Reading a nanobody interface with a Lar family protein

The starting design is a 125-residue nanobody (VHH) that sets all three CDR loops against its target, a bacterial restriction alleviation protein of the Lar family. Every structure and binding effect here is computed, not measured.

Target sequence: MAEDKKHNCHVCGLYSEDLPWGKDGQSPTYIICDCCGVEFGNEDYTVESTKKYREEWIKKGAPWFISKAKPLNWSLERQLMNIPNKFK

Starting design: EVQLVESGGGLVQPGGSLRLSCAASGFKDLPPRMSWVRQAPGKGLEWVATISGKKGRAYYVDSVKGRFTISRDNAKKSLYLQMNSLRAEDTAVYYCARRASSWISYDDPEGFDHRGQGTLVTVSS

The predicted pose of the binder on its target:
Amino acid sequence: MAEDKKHNCHVCGLYSEDLPWGKDGQSPTYIICDCCGVEFGNEDYTVESTKKYREEWIKKGAPWFISKAKPLNWSLERQLMNIPNKFK
Amino acid sequence: EVQLVESGGGLVQPGGSLRLSCAASGFKDLPPRMSWVRQAPGKGLEWVATISGKKGRAYYVDSVKGRFTISRDNAKKSLYLQMNSLRAEDTAVYYCARRASSWISYDDPEGFDHRGQGTLVTVSS
């Protein structure tokens, strides 16, 4: 399995210095994404659950879990471009 | 029916310590993303700390980092908050809470739809 963008949240595309799902893409960390609030290894476990979580998150206005971490010029559209292709 | 019951509050001097407990019942397993929130007299709810479900990764508001430690015991379905180096500004009713959904921002205090009755912490000389 090709694991492009292993530093990026499956839901929202946020970059993390940590690897949310490890070097092998199969070892979830259970870190909570600062942006979309997903717990790596929980709602992002399957493609279907990832898309469902993303749809509801966007429907609610794409709020940041850690609002102080939100960049000043943040763009939802640009960040979604970083979602690994498998999870789009 | 699900219930959360907080305990361990009390009166303590500045610099003191308290350990809060939260017992959960009516859950098959303690939910992921369990939190402590607090409400100071005359103020709105403030998020204090969150812990993830499996690995115990912890997140804190800046004002309590280094002083407070959130932990969970999944076997006992319990959540804890160890509070050290307490300050007068920590005076509040403390609640353990589960968010209604994970996509509600942590700084939206109305996103907590399951919480107990709270436990009062008073930090005073």
């Amino acid at each position: 399995m090709a694991e492009d963008k292993k530093h990026n949240c499956h839901v929202c595309g946020l970059y993390s210095e940590d690897l949310p799902w490890g070097k092998d893409g199969q070892s979830p960390t259970y870190i909570i994404c600062d942006c979309c609030g997903v717990e790596f290894g929980n709602e992002d476990y399957t493609v279907e659950s990832t898309k469902k979580y993303r749809e509801e998150w966007i429907k609610k206005g794409a709020p940041w879990f850690i609002s102080k971490a939100k960049p000043l010029n943040w763009s939802l559209e640009r960040q979604l471009m970083n979602i690994p292709n498998k999870f789009k | 029916e699900v219930q959360l019951v907080e305990s361990g509050g009390g009166l303590v001097q500045p610099g003191g310590s308290l350990r809060l407990s939260c017992a959960a019942s009516g859950f098959k397993d303690l939910p992921p993303r369990m939190s402590w929130v607090r409400q100071a007299p005359g103020k709105g709810l403030e998020w204090v700390a969150t812990i993830s479900g499996k690995k115990g990764r912890a997140y804190y508001v800046d004002s309590v980092k280094g002083r407070f430690t959130i932990s969970r015991d999944n076997a006992k379905k319990s959540l804890y908050l160890q509070m050290n180096s307490l300050r007068a500004e920590d005076t509040a009713v403390y609640y353990c809470a589960r968010r209604a959904s994970s996509w509600i921002s942590y700084d939206d205090p109305e996103g907590f739809d399951h919480r107990g009755q709270g436990t009062l912490v008073t930090v005073s000389s």

Numbering runs sequentially along each chain, without an antibody scheme. In CDR1, binder R33 rests on target I32 and forms salt bridges with target E39 and E43. CDR2 covers the target's Y30 to I32 strand, with hydrogen bonds from binder G53, K54 and Y59 to target E39, Y30 and the I32 backbone, respectively. In CDR3, binder W103 lies on a target helix bearing Y53, E56, W57 and K60, while binder S105, Y106 and D107 follow the target from W64 to S67. Replacements always refer to the binder, and the starting design is the first running best.

1. Q: Is S105P predicted to make the binder stick better to the target? A: Yes, it greatly improves predicted binding and becomes the running best. Serine's hydrogen bond to the backbone of target W64 gives way to a proline ring resting against target P63. Binder W103 also reaches P63 and binder Y59 meets target I66, although some packing against target I32 and F65 is lost. Proline may help by stiffening CDR3 while offering a compact nonpolar surface.

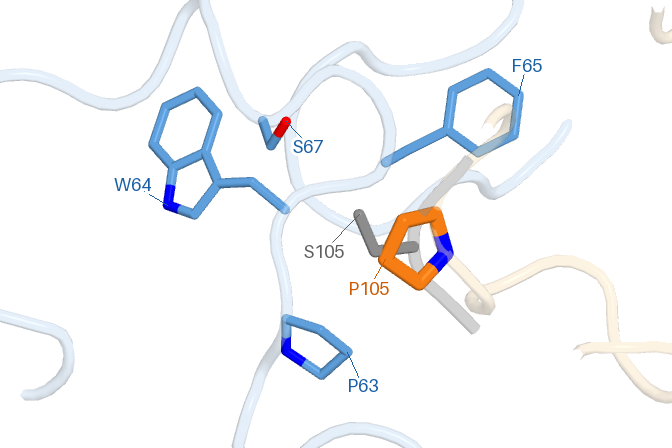
S105P is shown with the old side chain in gray, the new one in orange, and target P63, W64, F65 and S67 in blue. The close-ups each come from a single predicted structure, whose polar contacts are dashed; the discussion ignores those that don't recur across predictions.

2. Q: Does the R33Y mutant show enhanced predicted affinity over the running best? A: No, it is sharply diminished. Arginine forms a salt bridge with target E43, whereas the tyrosine mutant cannot be placed reliably on the target. This acidic patch probably needs a positive partner, which a neutral ring cannot supply.

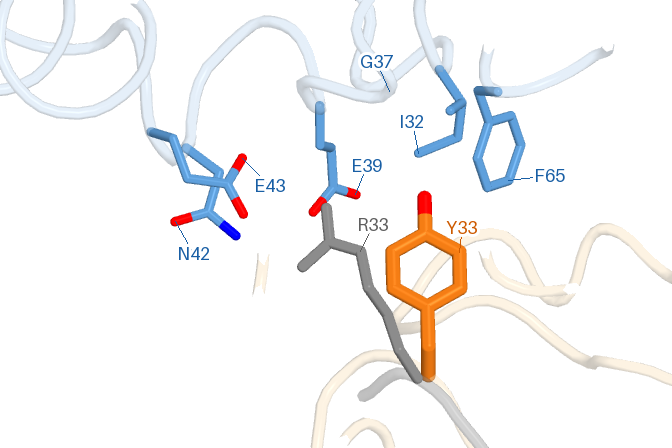
R33Y is laid onto the earlier design's pose, among target I32, G37, E39, N42, E43 and F65.

3. Q: Would K54F/P105D/Y106V be preferred over the running best for engaging the target? A: No, the running best is predicted to bind far better. There, binder K54 contacts target Y30 and E39, binder P105 meets target P63, and binder Y106 lies along target F65 and I66. The mutant has no dependable binding position. Putting a charge in place of proline's nonpolar ring is a plausible cost, but the replacements are not separated here.

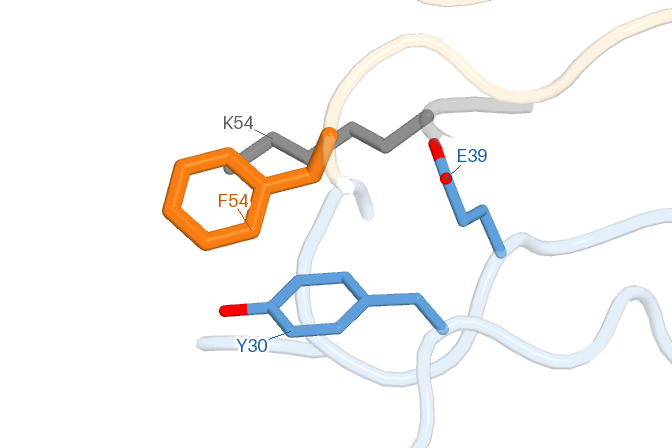
K54F appears beside target Y30 and E39.

4. Q: Is the D107H mutant expected to bind more tightly than the running best does? A: No, much less tightly. Aspartate only grazes target S67, yet with histidine the model finds no convincing arrangement for the complex. So light a contact does not explain so large a loss.

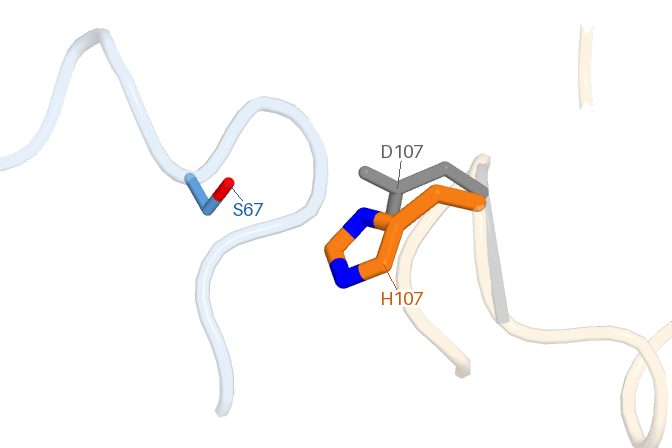
D107H appears beside target S67.

5. Q: Would P105G bind the target less well than the running best? A: Yes, far less well in the prediction. Proline sits against target P63, while the glycine mutant's placement is uncertain. Glycine removes the ring and frees the backbone, so the result suggests that packing, rigidity or both matter here.

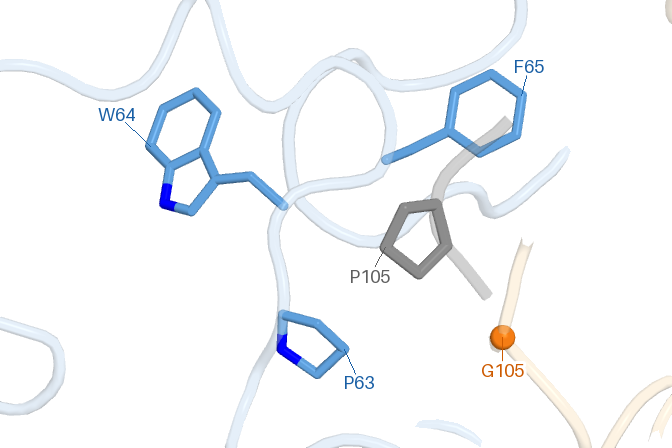
P105G is laid onto the earlier design's pose, near target P63, W64 and F65.

6. Q: Does R33Y/K54P/R57P give the binder a better hold on the target? A: No, it makes predicted binding much worse. In the running best, binder R33 pairs with target E43, binder K54 contacts target Y30 and E39, and binder R57 leans on target I31 and I32. No trustworthy complex emerges for the mutant. R33Y is already damaging alone, so any added cost of the prolines is unknown.

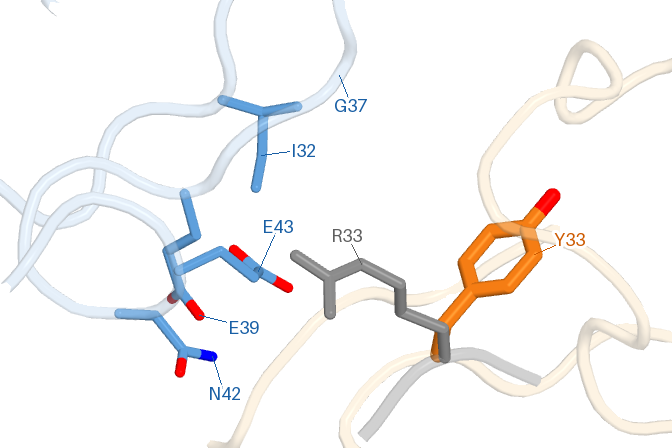
R33Y is overlaid on the earlier design's pose, with target I32, G37, E39, N42 and E43.

7. Q: Does P31I/G53S/W103P show enhanced affinity over the running best? A: No, its computed affinity is comparable, and it is not kept. Binder position 31 makes no lasting contact either way. Binder S53 hydrogen bonds to target E39, while binder K54 loses its backbone bond to that residue and binder Y59 leaves target F65 and I66. Proline at binder 103 gives up the bond to target Y53 and the contact with target P63, but still covers the helix and adds target E56. Gains and losses may cancel.

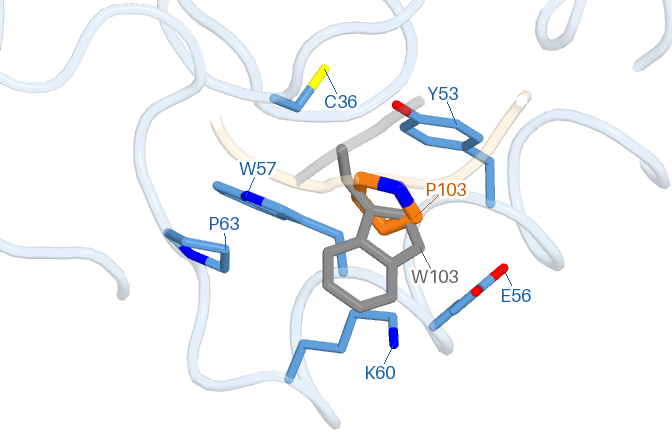
W103P is shown with target C36, Y53, E56, W57, K60 and P63.

8. Q: Would D107N be preferred over the running best for engaging the target? A: No, the prediction strongly favors the running best. Asparagine loses aspartate's faint contact with target S67. Elsewhere, bonds to target E39 rearrange and binder Y59 comes away from target F65 and I66. Since both histidine and the similarly sized asparagine fare badly, the negative charge may matter, perhaps by supporting the shape of CDR3.

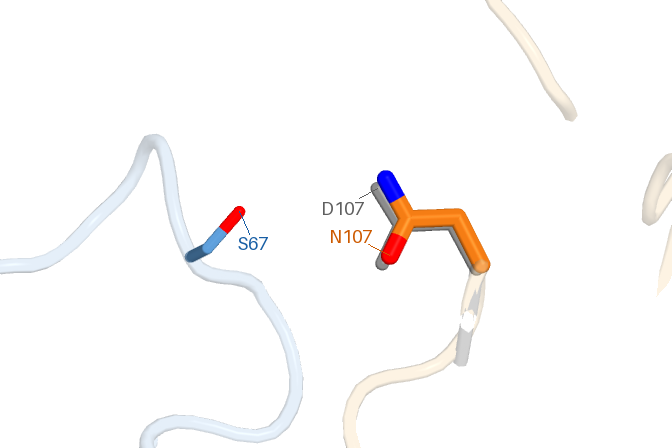
D107N appears beside target S67.

9. Q: Does I104V bind the target more tightly than the running best does? A: No, it is modelled to bind far less tightly. Both side chains merely brush target F65. Binder K54 loses its backbone bond to target E39, while binder R33 and S52 gain contacts along the target's Y30 to I32 strand. These shifts do not readily explain the size of the drop.

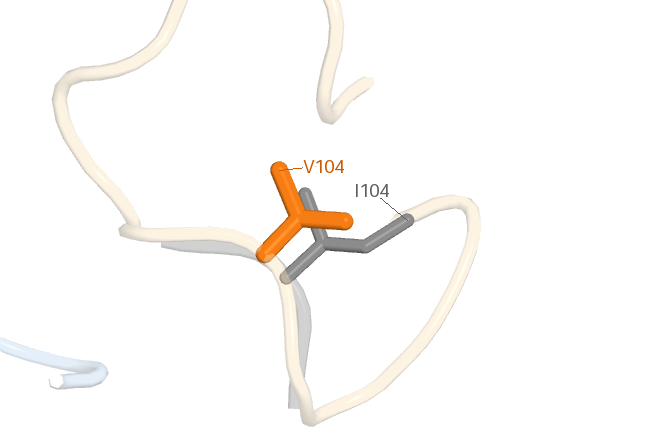
I104V is shown with no target residue close enough to be drawn.

10. Q: Would S52G/W103P/Y106V bind the target less well than the running best? A: No, it is predicted to bind better, and it becomes the running best, retaining S105P. Binder G52, like the serine before it, only skims the target. Binder P103 takes over tryptophan's place on the target helix, and binder V106 preserves the backbone hydrogen bond with target F65 and the packing against F65 and I66. Large aromatic rings thus seem dispensable at both sites. Binder G53 replaces K54 in bonding to target E39, binder Y59 regains its bond to the target I32 backbone, and binder S102 loses its bond to target Y53. No single replacement can take the credit.

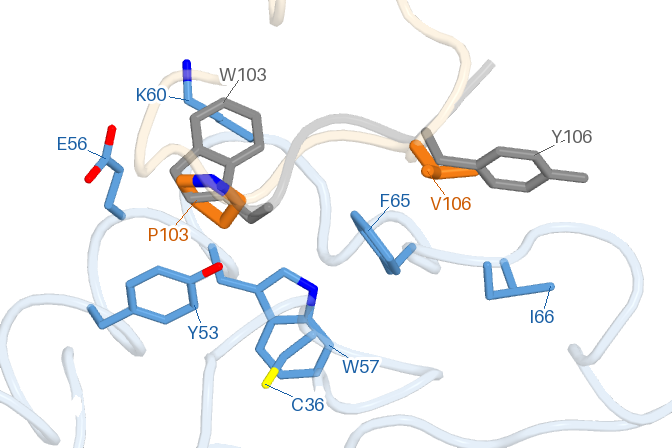
W103P and Y106V are shown with target C36, Y53, E56, W57, K60, F65 and I66.

11. Q: Does P32Y make the binder stick better to the target? A: Yes, it improves predicted binding and is carried into the running best. Proline hardly reaches target E39 and N42, whereas tyrosine settles against both and against target Y30. Its broad ring probably fills space that proline leaves open, with a hydroxyl suited to the polar surroundings.

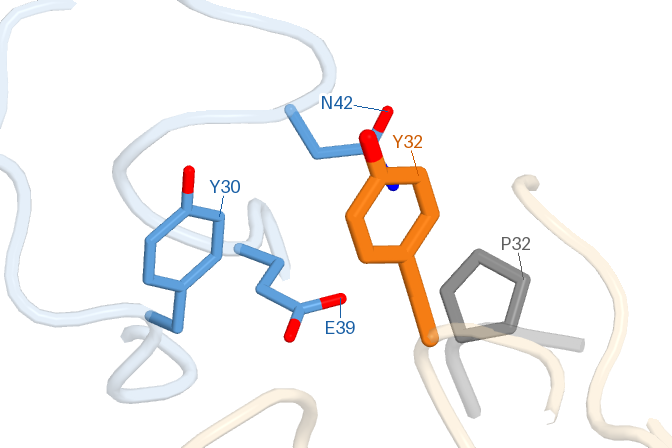
P32Y appears among target Y30, E39 and N42.

12. Q: Does G53K/P105W/V106I show enhanced affinity over the running best? A: No, predicted affinity is greatly diminished. The replaced positions keep their contacts with target E39, P63, F65 and I66, and binder K53 even adds target Y30, although binder P103 loses target K60. The contacts alone give little explanation. Losing proline's rigidity at binder 105 would fit the earlier mutants, but that effect is not isolated here.

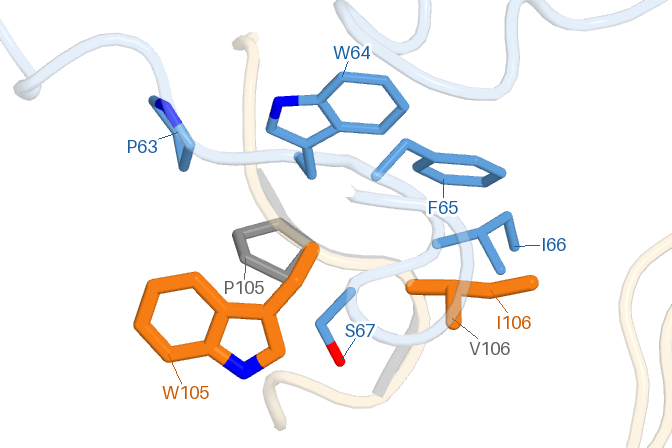
P105W and V106I are shown along target P63, W64, F65, I66 and S67.

13. Q: Would Y32E be preferred over the running best for engaging the target? A: No, the running best is expected to bind better. Tyrosine's packing against target Y30, E39 and N42 is exchanged for a negative charge close to target E39. Repulsion and lost surface contact likely both contribute, outweighing a new contact between binder D62 and target K68.

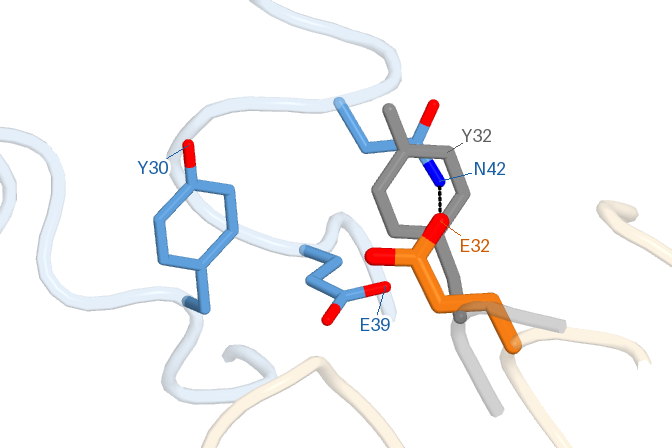
Y32E appears among target Y30, E39 and N42.

14. Q: Does P31I/K54S/S102G bind the target more tightly than the running best does? A: No, it is predicted to bind less tightly. Binder I31 gains glancing contact with target Y30 and E39, and the backbones of binder G102 and R33 bond to target Y53 and E39, respectively. However, the short serine at binder 54 scarcely reaches target Y30, where lysine lies against the ring. That lost packing, or added flexibility from glycine, could account for the decline.

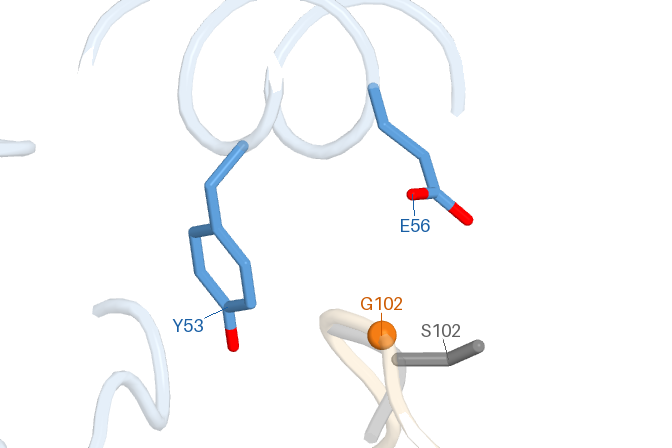
S102G appears beside target Y53 and E56.

15. Q: Would G53S bind the target less well than the running best? A: No, about as well by prediction, so the running best stays. Serine keeps glycine's backbone hydrogen bond to target E39 and adds a side-chain bond to it. The new bond may only repay the cost of taking these polar groups away from water.

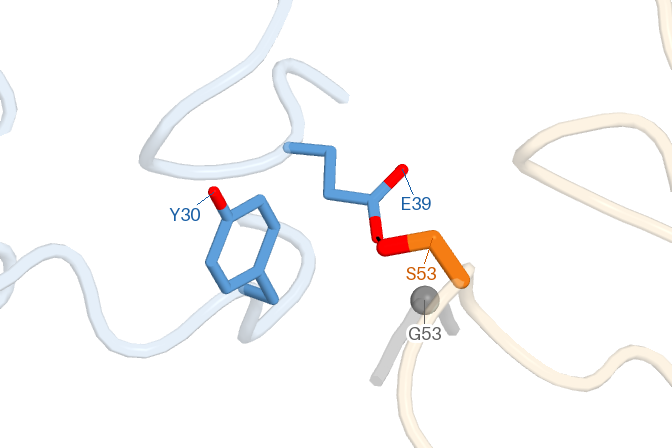
G53S appears beside target Y30 and E39.

16. Q: Does R57S/A58T/I104H help the binder stick to the target? A: No, predicted binding stays roughly where it is, and the mutant is not kept. Serine at binder 57 trades a salt bridge with target D18 for light contact along target Y30 to I32. Binder 58 has no persistent contact before or after, and histidine at binder 104 remains as peripheral as isoleucine. Binder S101 also loses its bond to target E43. The lost interactions may be minor, or offset by the other changes.

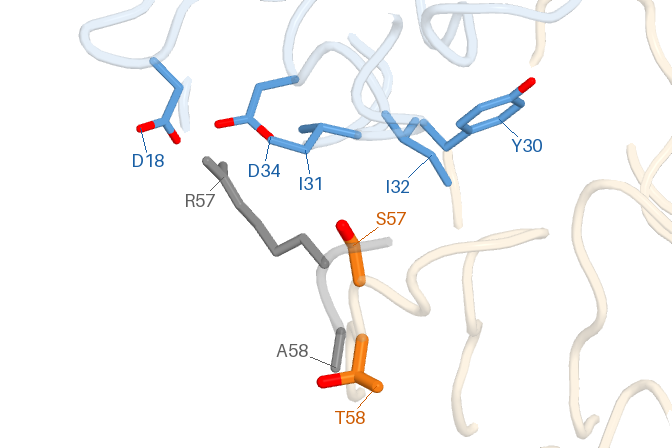
R57S and A58T are shown with target D18, Y30, I31, I32 and D34.

The overall best is mutant 11, which carries P32Y/S52G/W103P/S105P/Y106V relative to the start. It is predicted to bind far better than the starting design, with moderate confidence in the modelled interface.

Final design: EVQLVESGGGLVQPGGSLRLSCAASGFKDLPYRMSWVRQAPGKGLEWVATIGGKKGRAYYVDSVKGRFTISRDNAKKSLYLQMNSLRAEDTAVYYCARRASSPIPVDDPEGFDHRGQGTLVTVSS

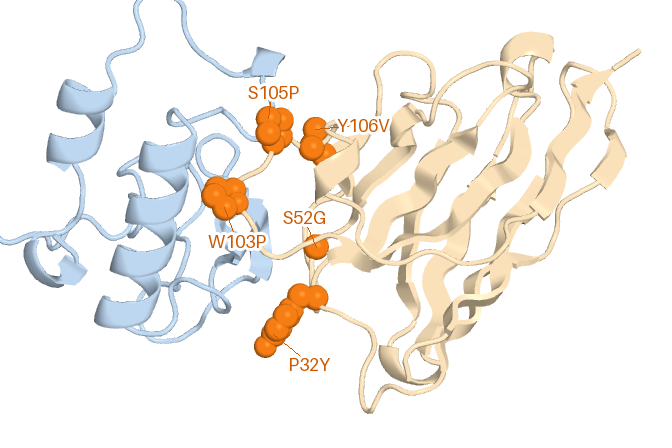
The whole final complex shows the target in pale blue and the binder in pale orange, with side chains that differ from the start as orange spheres.

Around the target's acidic E39 and E43, the predictions favor a positive arginine at binder 33 and a tyrosine at binder 32 that also reaches target Y30. Along the neighboring strands, they favor a small residue at binder 53, either glycine or serine, whose backbone bonds to target E39. The best design also keeps binder K54 against target Y30 and binder Y59 against target I32.

In CDR3, the clearest predicted preference is for proline at binder 105, against target P63. Compact nonpolar residues appear sufficient beside it: proline at binder 103 on the target helix, and valine at binder 106, whose backbone pairs with target F65.

The predictions argue against an acidic residue at binder 32, exchanging binder R33 for a neutral ring, or giving up binder P105. They also favor keeping binder D107 and avoiding valine at binder 104, even though neither position makes much contact with the target.